Side-chain changes in a minibinder against a bAvd-like protein

The target was a bAvd-like domain-containing protein from the Parcubacteria group.

Target sequence: MIMENLDFQPSIIHKIYDFYKEMHKKIEKFPKTSRYSLGQKIENSILDLLETIYLANIQIKTLREPVLHKASAKCELVKILIRLAYDTGVIDNTSTYVSAQAKMQEIGKMLGGWIKYMRNAS

Starting binder: MTLAEQVERAVDRILALIDSKSDSNSPKYRQMRRDAYIVRELAQDGTEWDAENALKVLKDARKQVQ

This is the structural model for those sequences.
């Protein structure tokens, strides 16, 4: 049970870590007017999600689920910001957009699995 | 017609259009097929927002098929 919670956190952190590295490279190519506004917000929101995942891991079991729900909300915010970048043409490559959304949805599914695990553990 | 049904039809349409091209196996069209399958899955697993985004992606992709 405890070892399974440790399995969730390292896997999710690894995914978010790699996603940030990829997005940082894409954001460096944003138009200057967007790089330091929308681009910076996207990067900061990914890092905030990463921080929240770390905090969830160190919580006692009874307090972990509320922190995981905060992480899910932050995950959805990142998806919304990426959509805004696509809708405004700041991300103008369709494959870049699709890849980013797929990676965020995978992270969201991992969070959902962790929450479900917490609810079903006795 | 539900958004999920609209996404399925849009995927079928773009795949059929790509398949009709003499260069249907080019890197461009292979990537477009991959993207179509990905957004179909995103729509199936996601909310109405994800389905609406899938439709936008598929519409944008159709404009790129010559």
């Amino acid at each position: 049970m405890i070892m399974e919670n440790l399995d969730f956190q390292p896997s999710i952190i690894h995914k978010i870590y790699d996603f940030y590295k990829e997005m940082h490279k894409k954001i460096e190519k944003f138009p200057k007017t967007s790089r330091y506004s929308l681009g910076q917000k996207i990067e900061n929101s990914i890092l905030d999600l990463l921080e929240t995942i770390y905090l969830a891991n160190i919580q006692i079991k009874t307090l972990r689920e509320p922190v995981l729900h905060k992480a899910s909300a932050k995950c959805e915010l990142v998806k919304i910001l990426i959509r805004l970048a696509y809708d405004t043409g700041v991300i103008d490559n369709t494959s870049t957009y699709v890849s980013a959304q797929a990676k965020m949805q995978e992270i969201g599914k991992m969070l959902g699995g962790w929450i479900k695990y917490m609810r079903n553990a006795s | 017609m539900t958004l999920a049904e609209q996404v399925e039809r849009a995927v079928d349409r773009i795949l059929a259009l790509i398949d009709s091209k003499s260069d249907s196996n080019s890197p461009k069209y292979r990537q477009m097929r991959r993207d179509a399958y990905i957004v179909r899955e995103l729509a199936q697993d996601g909310t109405e927002w994800d389905a609406e985004n899938a439709l936008k992606v598929l519409k944008d992709a159709r404009k790129q098929v010559q």

All structures and effects on binding were computed, with outcomes reflecting how a predictive model judged each interface rather than any measurement.

1. V39N with D45W was predicted to destabilize the complex severely relative to the starting design, the initial running best. In binder helix 2, Val39 had rested against target Val98 and Asp45 had formed a salt bridge with target Lys109. The mutant could not be placed reliably, so its contacts were unknown.

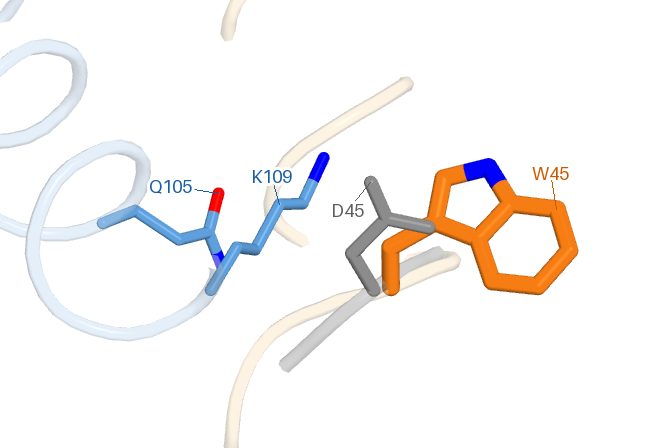
D45W near target Gln105 and Lys109, with the mutant overlaid on the earlier pose (old side chain gray, new orange, target residues blue). The close-ups each come from a single predicted structure, whose polar contacts are dashed; the text follows the consensus of the predictions, so the two can differ.

2. D35W with N53E came out far behind in the prediction. The binder's Asp35 (helix 2) had hydrogen-bonded to target Ser95, and its Asn53 (helix 3) to target Arg83 and Tyr97. Added bulk or charge may have disrupted these polar sites, but no dependable pose emerged.

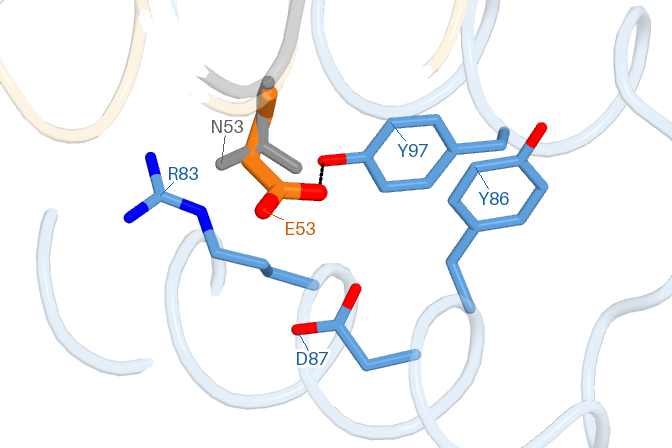
N53E beside target Arg83, Tyr86, Asp87 and Tyr97.

3. V39T with D60A was predicted to impair binding. Threonine, shaped like valine but more polar, only grazed target Val98. In binder helix 3, alanine could not reproduce Asp60's hydrogen bond to target Tyr86, and Lys56 also lost touch with that ring.

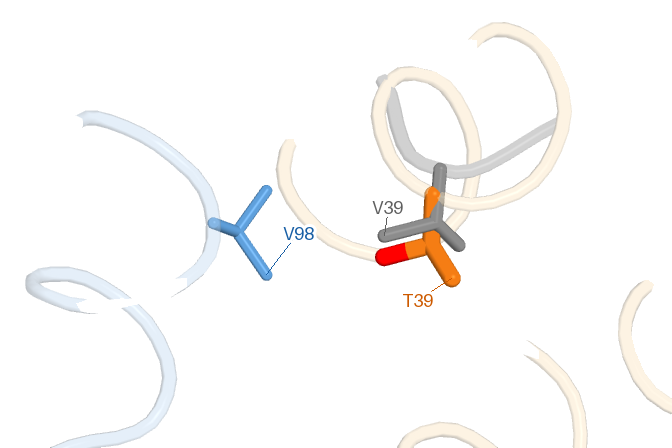
V39T beside target Val98.

4. K56I with D60Q left predicted binding about the same, and the running best stayed. The binder's Ile56 lay against target Tyr86 as lysine had, suggesting that a hydrocarbon surface was enough there. Its Gln60 only brushed the ring, so the hydrogen bond appeared dispensable in this pairing.

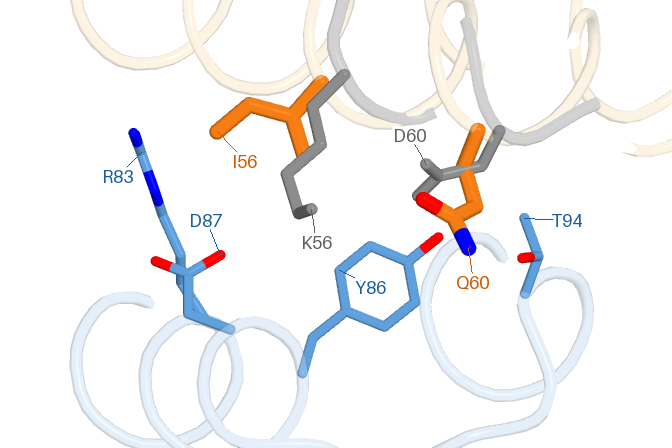
K56I and D60Q with target Arg83, Tyr86, Asp87 and Thr94.

5. D45S with D50H was computed to be strongly unfavorable. Two salt bridges gave way to glancing contacts: binder Asp45 to target Lys109, and binder Asp50 (helix 3) to target Lys79. The binder's Leu42 also lost its packing against target Gln101 and a backbone hydrogen bond with target Gln105.

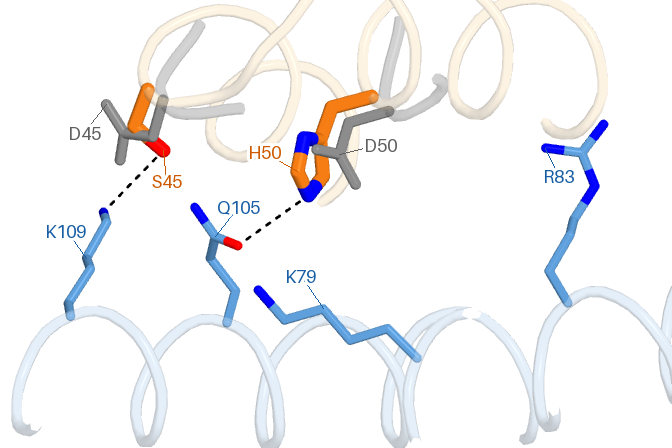
D50H and D45S with target Lys79, Arg83, Gln105 and Lys109.

6. The mutant carrying D50G and D60G was predicted to bind much worse. Neither glycine held a steady contact, removing the links to target Lys79 and Tyr86, and glycine also tends to weaken helices. A new salt bridge from binder Lys56 to target Asp87 evidently did not compensate.

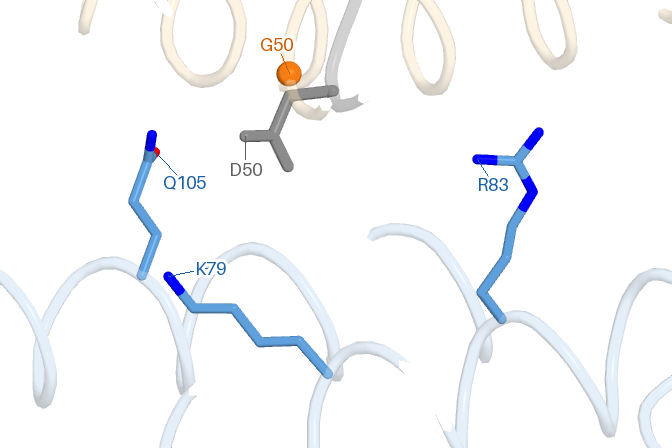
D50G near target Lys79, Arg83 and Gln105.

7. D35K with L42F was predicted to destabilize the complex greatly. In binder helix 2, Leu42 had nestled against target Gln101, Ala102 and Gln105. A rigid ring might have fitted poorly there, while lysine reversed the charge facing target Ser95, but the pose was too uncertain to test either idea.

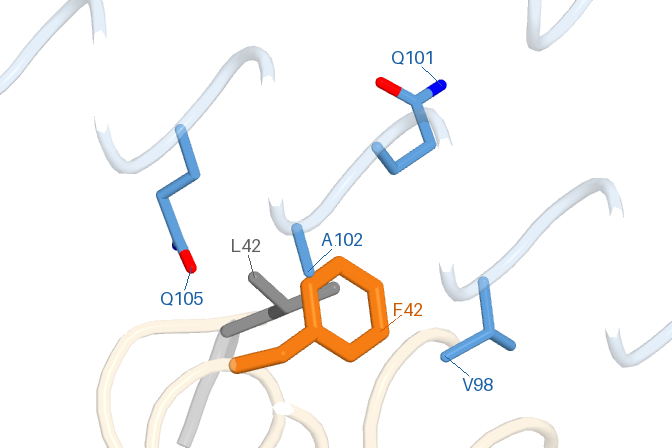
L42F among target Val98, Gln101, Ala102 and Gln105.

8. D35M with Q64T fell far behind in the prediction. The binder's Met35 reached target Val98 and Ala102 but gave up the hydrogen bond to Ser95. Its Thr64, in helix 3, settled against target Thr94, which glutamine had only skimmed. These gains came with further losses, including binder Asp60's hydrogen bond to target Tyr86.

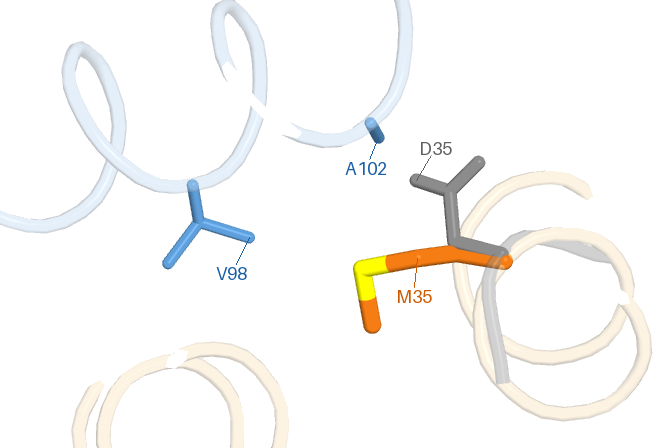
D35M near target Val98 and Ala102, with the old binder overlaid on the new pose.

9. G46T with K56N was predicted to impair binding severely. Binder position 46, in a loop, brushed target Gln105 both before and after. The short, polar Asn56 left target Tyr86, consistent with that ring preferring more hydrocarbon, and binder Asp50 lost its salt bridge to target Lys79.

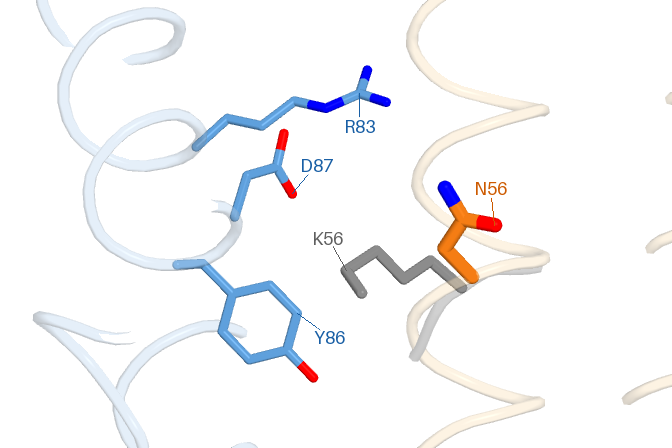
K56N near target Arg83, Tyr86 and Asp87.

10. L42I with D50E came out roughly level in the prediction and was not adopted. The binder's Ile42 preserved leucine's contacts with target Gln101, Ala102 and Gln105. Its Glu50 kept the salt bridge to target Lys79, although the longer side chain approached the like charge of target Glu76.

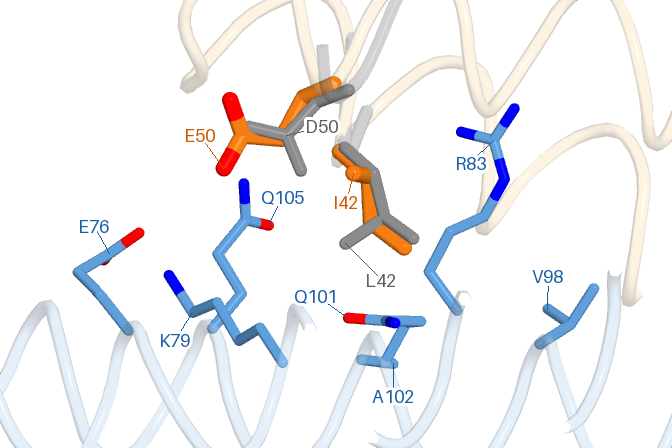
L42I and D50E with target Glu76, Lys79, Arg83, Val98, Gln101, Ala102 and Gln105.

11. Q31N with D45L was computed to be unfavorable. In binder helix 2, shortening Gln31 removed its contact with target Ser95, while the nonpolar Leu45 could not pair with target Lys109. The bridge from binder Asp50 to target Lys79 vanished too, as did binder Leu42's backbone hydrogen bond with target Gln105.

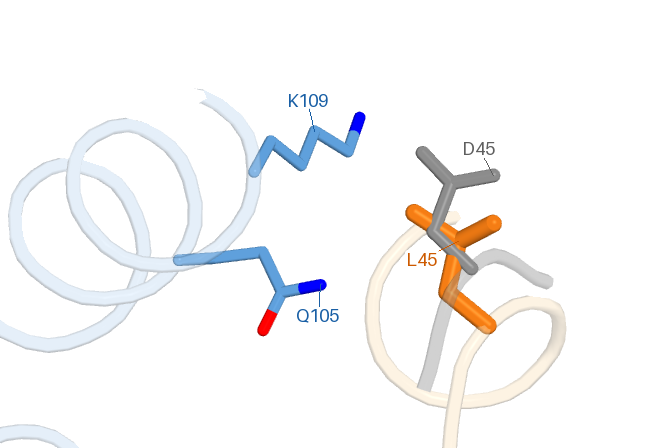
D45L near target Gln105 and Lys109.

12. D45N with Q64S was predicted to improve binding, and this mutant became the running best. The binder's Asn45 only grazed target Gln105 and Lys109, so the salt bridge was not essential, and its Ser64 made no steady contact. Binder Trp49 (helix 3) newly met target Gln101, but that had also happened in mutant 4 without benefit, leaving the gain unexplained.

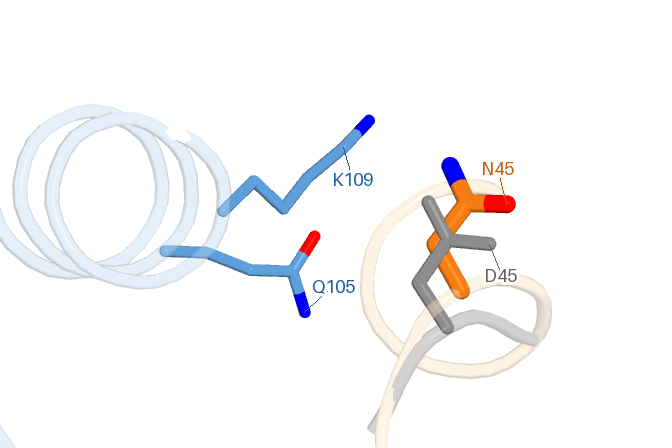
D45N near target Gln105 and Lys109.

13. D35Q with V57Q came out far behind the new running best in the prediction. In binder helix 3, Val57 had sat against target Tyr97 and Val98, a nonpolar patch probably ill suited to an amide. Binder Asp35's bond to target Ser95 was also at stake, but no trustworthy pose was found.

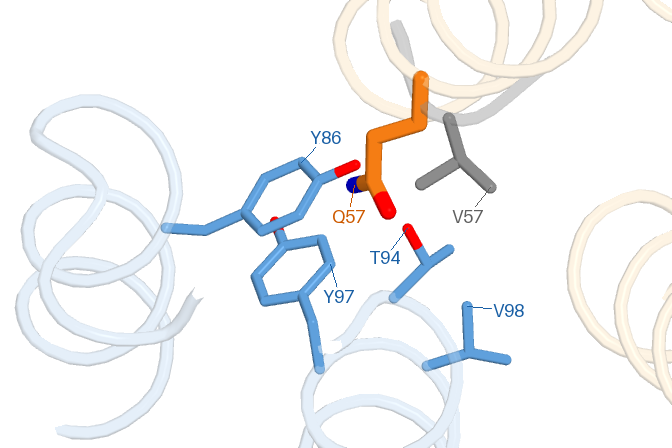
V57Q near target Tyr86, Thr94, Tyr97 and Val98, with the mutant overlaid on the earlier pose.

14. Q31Y with D60W was predicted to destabilize the complex markedly. The binder adopted a different pose: position 31 moved from target Ser95 to Arg83, and position 60 from target Tyr86 to Gln105, Glu106 and Lys109. The original arrangement may have had no room for both aromatic side chains.

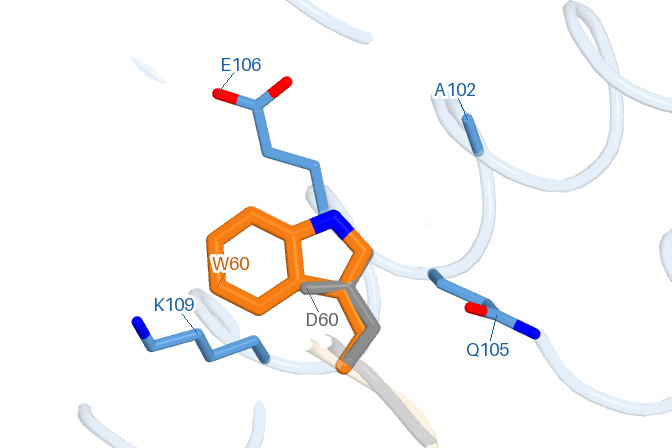
D60W with target Ala102, Gln105, Glu106 and Lys109, with the old binder overlaid on the new pose.

15. N53H with D60Y was computed to be highly unfavorable. The binder's His53 looked well connected, touching target Arg83, Tyr86 and Tyr97 and hydrogen-bonding to Asp87 and Tyr97. However, binder Tyr60 lost the hydrogen bond to target Tyr86, and binder Trp49 parted from target Lys79 and Gln101. Richer contacts at one position did not ensure a better interface.

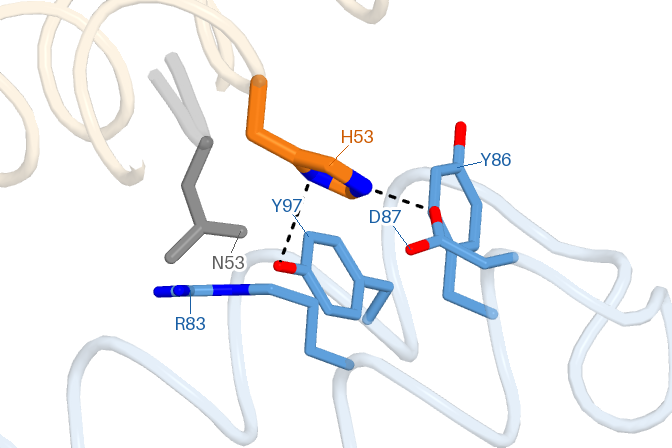
N53H among target Arg83, Tyr86, Asp87 and Tyr97.

16. E41S with A61L was predicted to stabilize the complex, and both changes joined D45N and Q64S in the running best. The binder's Ser41 (helix 2) skimmed target Gln105 as glutamate had, while its Leu61 (helix 3) just reached target Thr94, which alanine had not steadily touched. Such faint contacts did not explain the gain or single out either change.

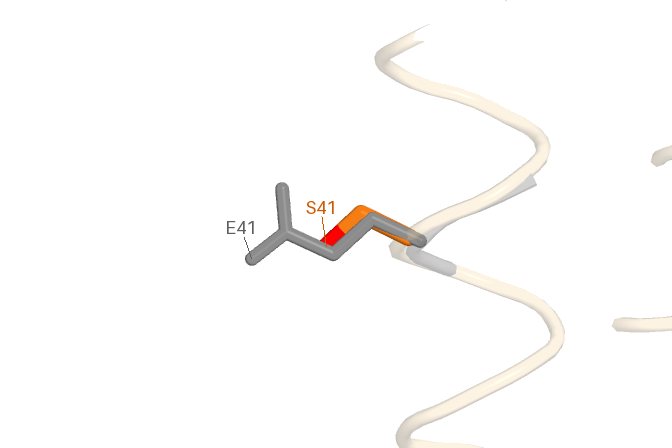
E41S, with no target residue close enough to be drawn.

17. The mutant with D35S and L42F was predicted to bind worse than that running best. The binder's Ser35 retained the hydrogen bond to target Ser95, and its Phe42 kept leucine's neighbors but lost the backbone bond with target Gln105. The pose shifted, perhaps to accommodate the ring, separating binder Trp49 and Asp50 from target Lys79.

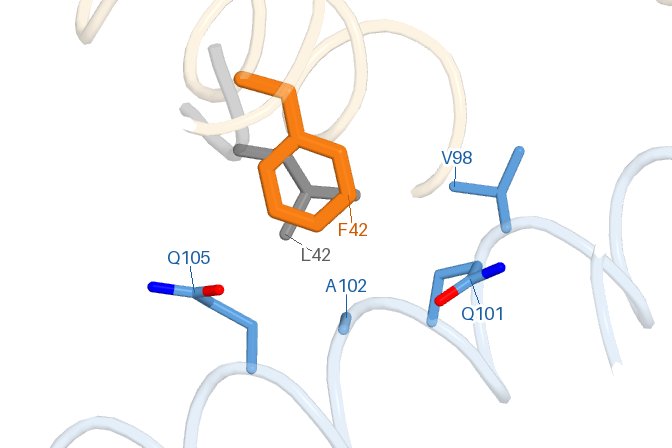
L42F with target Val98, Gln101, Ala102 and Gln105.

18. Y29F with E52I came out far behind in the prediction. Neither binder position, in helices 2 and 3 respectively, steadily touched the target before or after. Yet binder Trp49 lost target Lys79 and Gln101, and binder Lys56 lost target Tyr86, suggesting an indirect effect on how the helices sat.

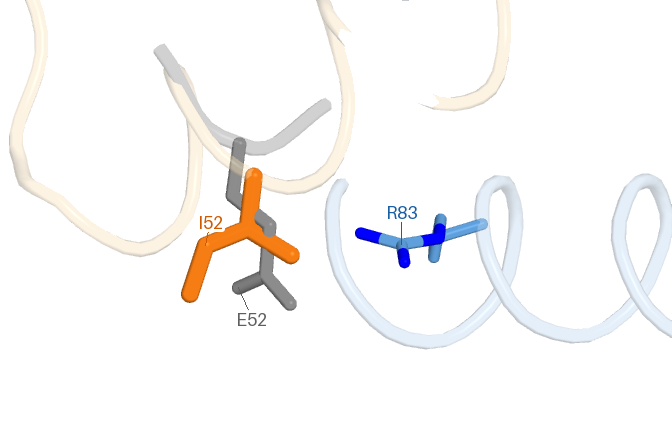
E52I near target Arg83.

19. I38M with G46Y was predicted to impair binding greatly. In binder helix 2, Met38 added target Ala102 to isoleucine's contact with Val98, while Tyr46 in the loop found no steady partner. Binder Trp49 again lost target Lys79 and Gln101. Replacing the flexible glycine may have strained the loop, though neither change was tested alone.

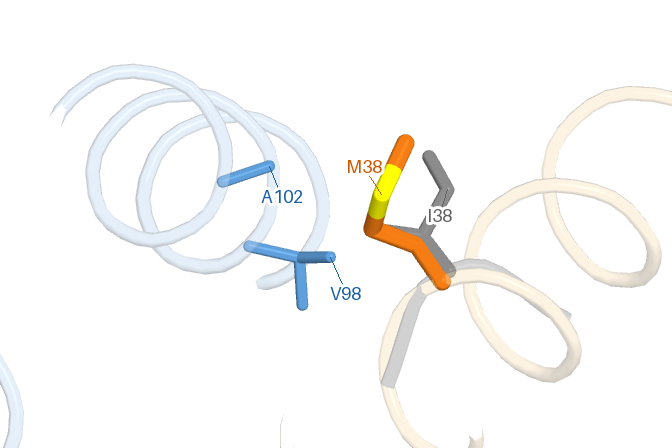
I38M beside target Val98 and Ala102.

The best design overall was mutant 16, which carried E41S, D45N, A61L and Q64S and was predicted to bind better than the start, with a confidently modelled interface.

Final binder: MTLAEQVERAVDRILALIDSKSDSNSPKYRQMRRDAYIVRSLAQNGTEWDAENALKVLKDLRKSVQ

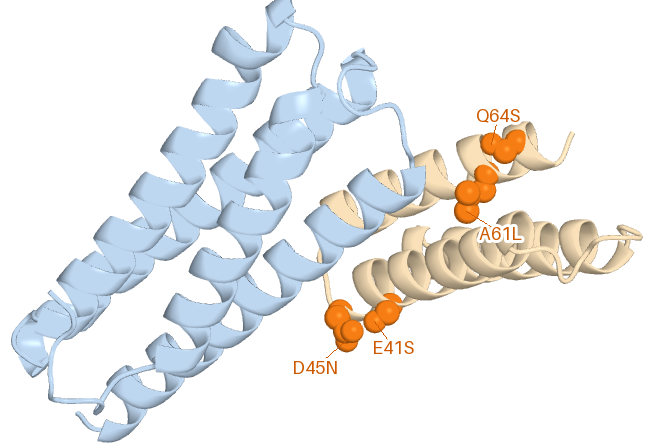
The whole final complex, with the target pale blue, the binder pale orange and side chains that differ from the start as orange spheres.

Since changes came in pairs, lessons about single positions remained inferences. The predictions favored an aliphatic center on binder helices 2 and 3: Ile38, Val39 and Val57 around target Val98, and leucine or isoleucine at 42 against target Gln101, Ala102 and Gln105. Binder Trp49, never changed, covered target Lys79, Arg83 and Gln101.

Around that center, they favored an acid at binder position 50 for target Lys79, Gln31 and Asp35 for target Ser95, and Asn53 for target Tyr97. Target Tyr86 suited lysine or isoleucine at binder position 56, and aspartate or glutamine at 60. The salt bridge to target Lys109 was expendable when asparagine took its place, and the gains came from the interface's edges.

The predictions argued against polar replacements at binder positions 39 and 57, aromatic rings at 42 and 60, removing the charge at 50, and replacing Asp35 or Gly46. New contacts were a poor bargain when established ones were lost along with them.